# Side-chain changes in a minibinder against a DUF3572 family protein

The target is a DUF3572 family protein from Pseudomonadota.

Target sequence: MAEKPGRTSAEVAEIVAIRALAFLAGDPERLGQFLSESGIGPQTLRTAATDPRFLAGVLDFIVRDDATVKAFSDFSQFPPPTIAAACEALGGNVHG

Starting binder sequence: SLKRYIQILIELFQIILEMFQEAMRRTPGDPEAQRWLRETLELFKPTMRKFAEFFQRLPGVSEEEKELIKEFVRLQRKVERAN

Every structure and binding outcome here is a computed prediction, not a measurement.

## Step 1: E11A

What happens when the binder's E11, in helix 1, becomes alanine?

Prediction: The change is computed to be neutral. Alanine still touches target L45 but gives up the salt bridge to target R46. Binder Q14 picks up a hydrogen bond to that arginine, which may offset the loss. The starting binder remains the parent sequence, the one on which the next change is made.

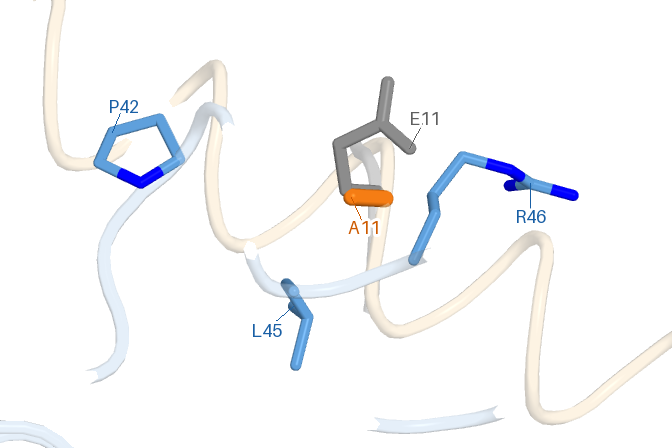
Binder E11A beside target P42, L45 and R46, with the old side chain gray, the new one orange and target residues blue. These views use one predicted model apiece and draw its polar contacts as dashes; the text goes by what most predictions agree on, which may be fewer bonds.

## Step 2: M19K

How does lysine fare in place of M19 in binder helix 1?

Prediction: This swap is computed to be neutral, so methionine stays. M19 nestles among the target's hydrophobic I18, L21, F54 and L55. Lysine keeps I18 and L55 and adds a hydrogen bond to the target backbone at A49, plausibly compensating for the lost packing.

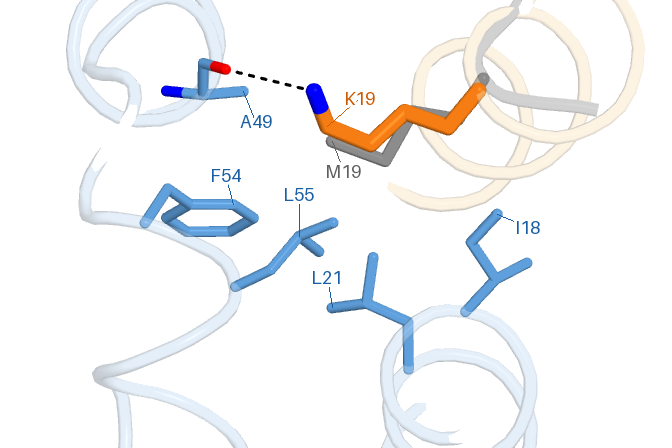
Binder M19K among target I18, L21, A49, F54 and L55.

## Step 3: W36M

What if W36, in binder helix 2, becomes methionine?

Prediction: W36M is computed to be strongly favorable and enters the parent sequence. Methionine retains the contacts with target I15 and F78 and the backbone hydrogen bond to target R19. The contact with target V12 disappears, as does the one between binder E11 and target L45. These losses do not explain the gain, though a slimmer, flexible side chain may fit more easily than the rigid indole ring.

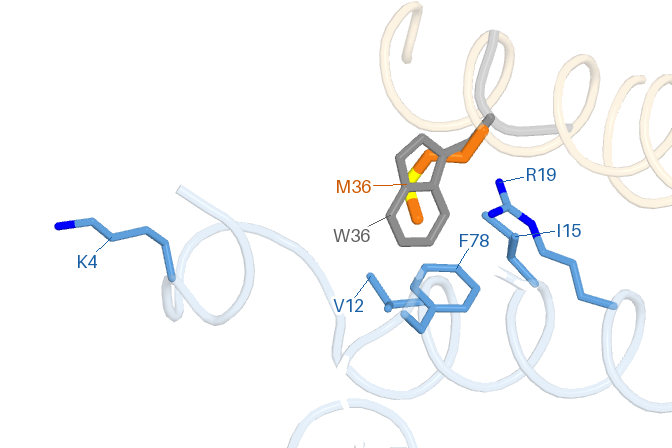
Binder W36M with target V12, I15, R19 and F78.

## Step 4: M19S

How does serine compare with the binder's M19?

Prediction: Serine is computed to be unfavorable, and the parent sequence stands. It reaches target I18 but loses L21, F54 and L55, although binder E11 regains target L45. A short polar side chain probably leaves this hydrophobic patch poorly covered.

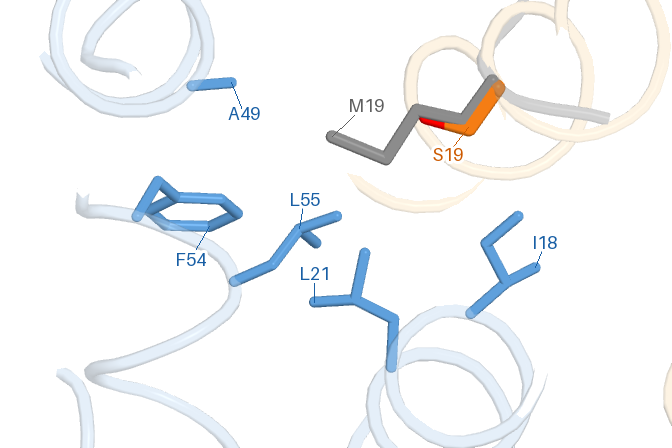
Binder M19S with target I18, L21, A49, F54 and L55.

## Step 5: V61L

Does it matter if V61, in a binder loop, becomes leucine?

Prediction: The effect is computed to be neutral. Neither side chain makes lasting contact with the target, so the extra carbon has no obvious partner. Valine stays.

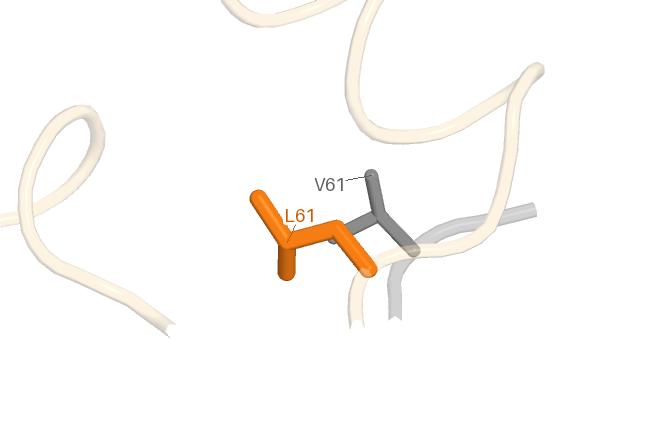
Binder V61L, with no target residue near enough to draw.

## Step 6: I15M

What follows from replacing I15 in binder helix 1 with methionine?

Prediction: The replacement is computed to be unfavorable and is set aside. Isoleucine rests against target L45, R46 and A49, while methionine keeps L45 and A49 but trades R46 for F54. The compact, branched isoleucine may match this surface better, with less flexibility to lose on binding.

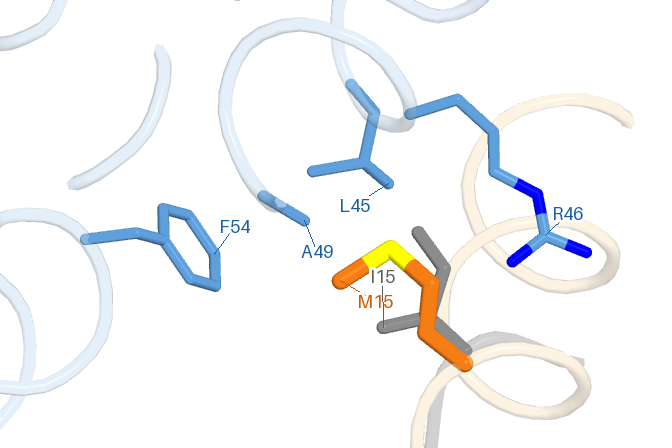
Binder I15M beside target L45, R46, A49 and F54.

## Step 7: A33K

What does lysine do in place of A33 in binder helix 2?

Prediction: A33K is computed to be neutral. Alanine only grazes target I15, whereas lysine lies against it. Binder D30 also ceases to sit near the like charge of target E11. Both shifts look helpful, yet they bring no clear benefit, and alanine remains.

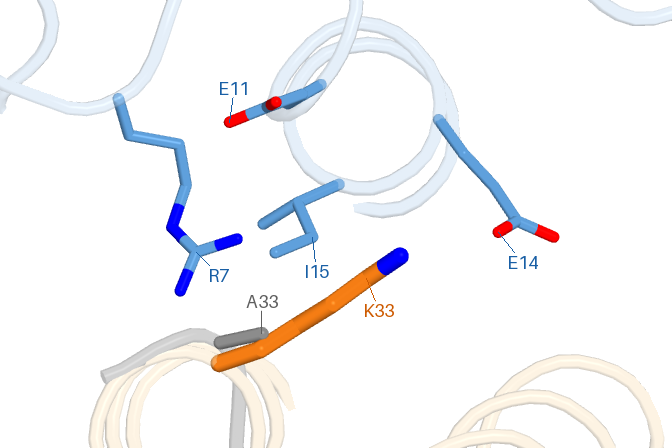
Binder A33K near target R7, E11, E14 and I15.

## Step 8: F20I

How does the binder respond when F20, in helix 1, becomes isoleucine?

Prediction: This change is computed to be favorable, and it joins W36M in the parent sequence. Phenylalanine hardly reaches target I18, but isoleucine settles against it. Elsewhere, binder L12 gains target L21 and L45, while binder F44 loses target A22. The smaller side chain may let helix 1 seat more snugly.

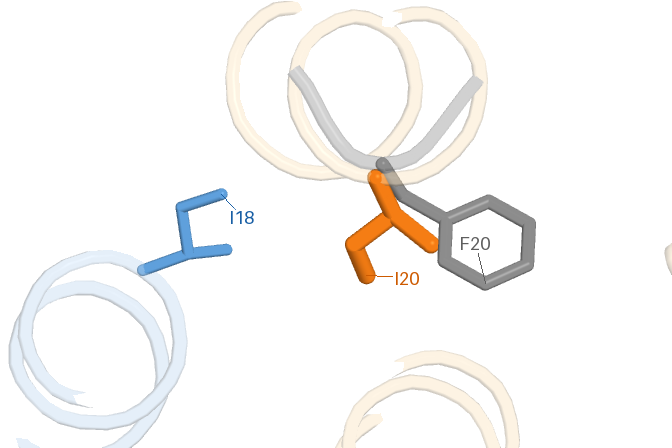
Binder F20I next to target I18.

## Step 9: F13H

What if histidine replaces F13 in binder helix 1?

Prediction: The exchange is computed to be neutral, leaving F13 in place. Phenylalanine leans on target A25, which the more polar histidine only brushes. A new contact between binder T47 and target G26 may make up the difference.

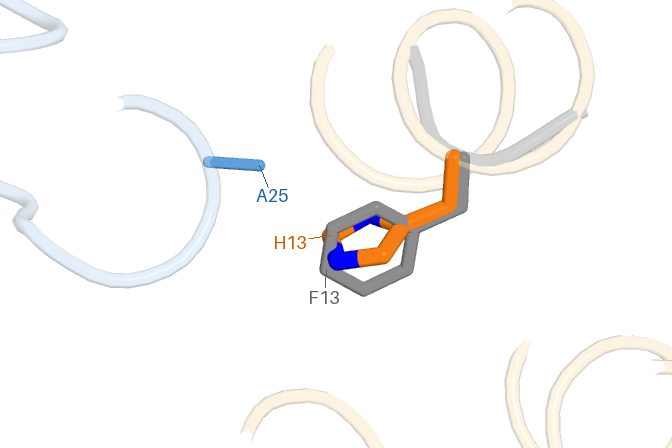
Binder F13H next to target A25.

## Step 10: R4E

What comes of reversing the charge of R4, early in binder helix 1?

Prediction: Glutamate is computed to be neutral here and is not kept. Either residue touches target P42, suggesting that this contact does not depend on charge. Binder T40 loses its contact with target I18 at no apparent cost.

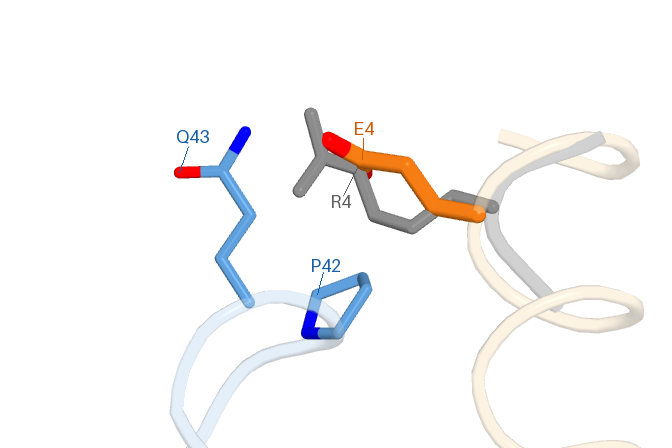
Binder R4E near target P42 and Q43.

## Step 11: F51Q

How does glutamine compare with F51 in binder helix 2?

Prediction: F51Q is computed to be neutral, so the parent sequence is unchanged. The aromatic ring lies over target G26, while glutamine finds no consistent partner. That contact seems to contribute little.

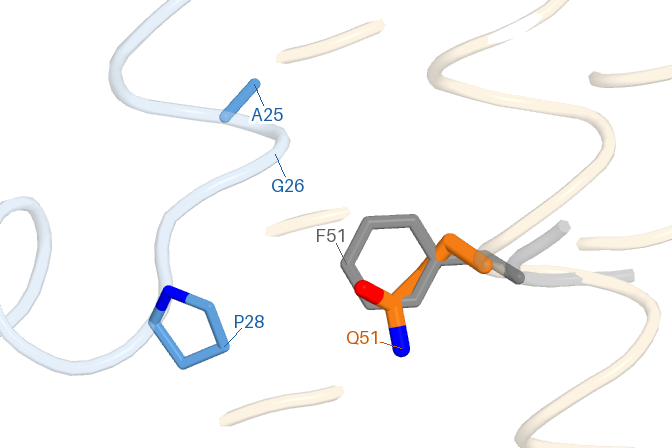
Binder F51Q near target A25, G26 and P28.

## Step 12: E53R

Does switching E53 in binder helix 2 to arginine have an effect?

Prediction: This charge reversal is computed to be neutral. Neither residue engages the target, and the accompanying loss of contact between binder T40 and target I18 makes no evident difference. Glutamate stays.

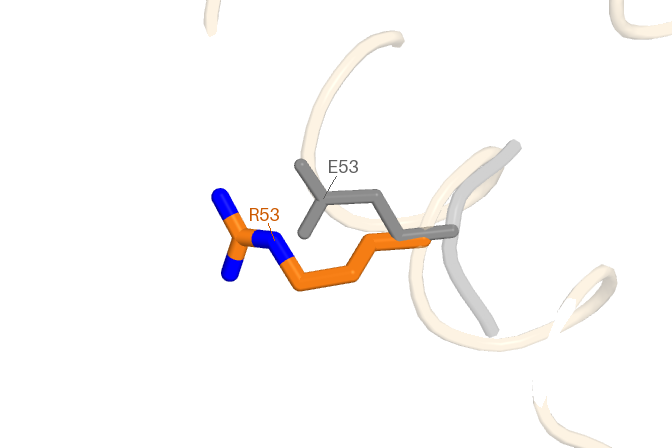
Binder E53R, with no target residue close enough to show.

## Step 13: Q7V

What happens with valine in place of Q7 in binder helix 1?

Prediction: The result is computed to be neutral, and Q7 is retained. In the current parent sequence, glutamine has no stable target contact. Valine just skims target P42, probably too lightly to matter.

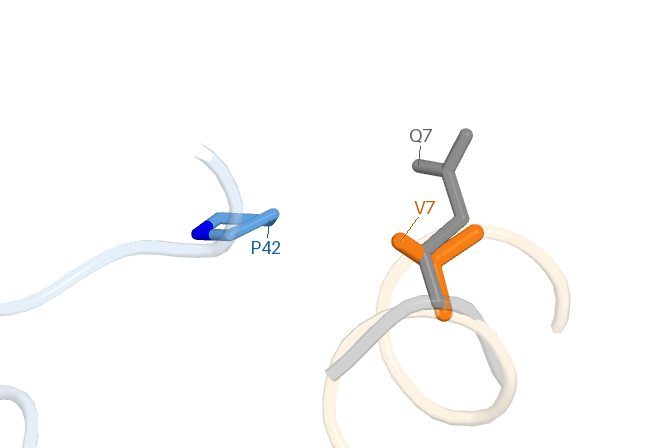
Binder Q7V beside target P42.

## Step 14: R26H

How does histidine fare in place of R26 in binder helix 1?

Prediction: Histidine is computed to be neutral and is not carried forward. It loses arginine's salt bridge to target E14 and forms nothing lasting instead. Salt bridges often add little when water competes for the charges, which may be the case here.

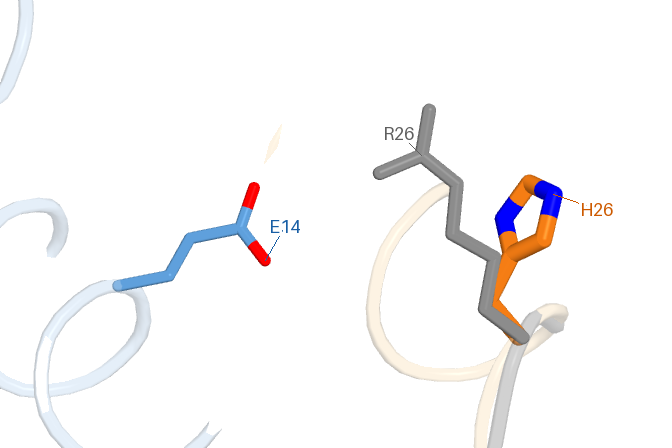
Binder R26H near target E14.

## Step 15: M19H

What if the binder's M19 becomes histidine?

Prediction: M19H is computed to be unfavorable, so methionine remains. Like serine, histidine touches target I18 but misses L21, F54 and L55. Binder T40 also loses target I18. Despite its bulk, the polar ring seems unable to follow methionine's path into the patch.

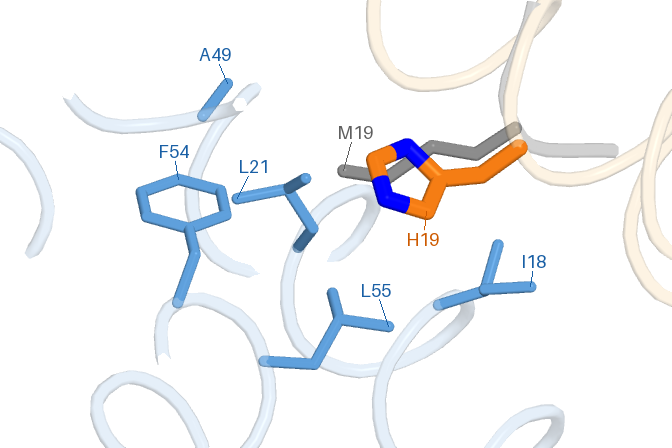
Binder M19H among target I18, L21, A49, F54 and L55.

## Step 16: M19K

How does lysine at binder position 19 behave now that the parent sequence carries W36M and F20I?

Prediction: Once again it is computed to be neutral, and it is not adopted. Lysine contacts target I18, F54 and L55, misses L21, and hydrogen-bonds to the backbone of A49. Binder L12 loses target L45. Lysine's long, flexible carbon chain probably imitates methionine in a way that serine and histidine cannot.

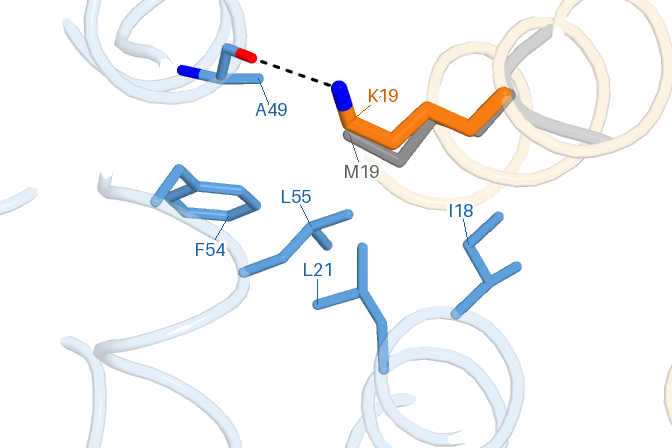
Binder M19K with target I18, L21, A49, F54 and L55.

## Step 17: R4M

What does methionine do in place of the binder's R4?

Prediction: Removing the charge is computed to be neutral, and arginine stays. Methionine meets target P42 as arginine and glutamate do, so the carbon portion of any of these side chains appears sufficient.

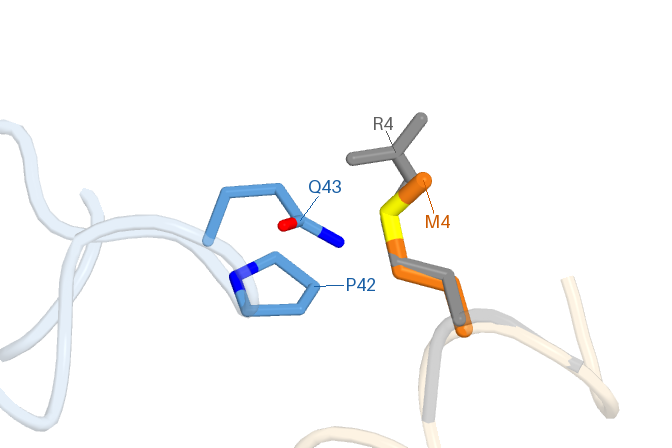
Binder R4M near target P42 and Q43.

## The final design: W36M and F20I

The best design carries W36M and F20I. It is computed to be far more favorable than the start, and its interface is modeled with confidence.

Final binder sequence: SLKRYIQILIELFQIILEMIQEAMRRTPGDPEAQRMLRETLELFKPTMRKFAEFFQRLPGVSEEEKELIKEFVRLQRKVERAN

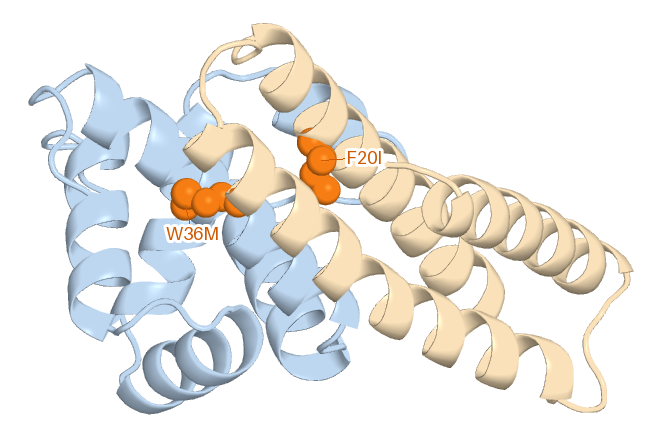
The final complex, with the target pale blue, the binder pale orange and the changed side chains M36 and I20 as orange spheres.

## What this target wants from a binder

The predictions favor medium-sized hydrophobic side chains facing target I15 and I18. Methionine is strongly preferred to tryptophan at binder position 36, and isoleucine is preferred to phenylalanine at 20.

Binder position 19 favors a long, flexible side chain, methionine or lysine, that reaches the patch around target I18, F54 and L55. Serine and histidine are best avoided there. At binder position 15, branched isoleucine is favored over methionine against target L45, R46 and A49.

Binder L12, I16, L37 and L43 add hydrophobic contacts, and binder E39 and T40 make polar contacts with target R19, but these positions are not varied, so their preferences remain open. Binder positions 4, 7, 11, 13, 26, 33, 51, 53 and 61 each tolerate the changes tried. Across these steps, predicted binding responds more to hydrophobic fit than to any single charge.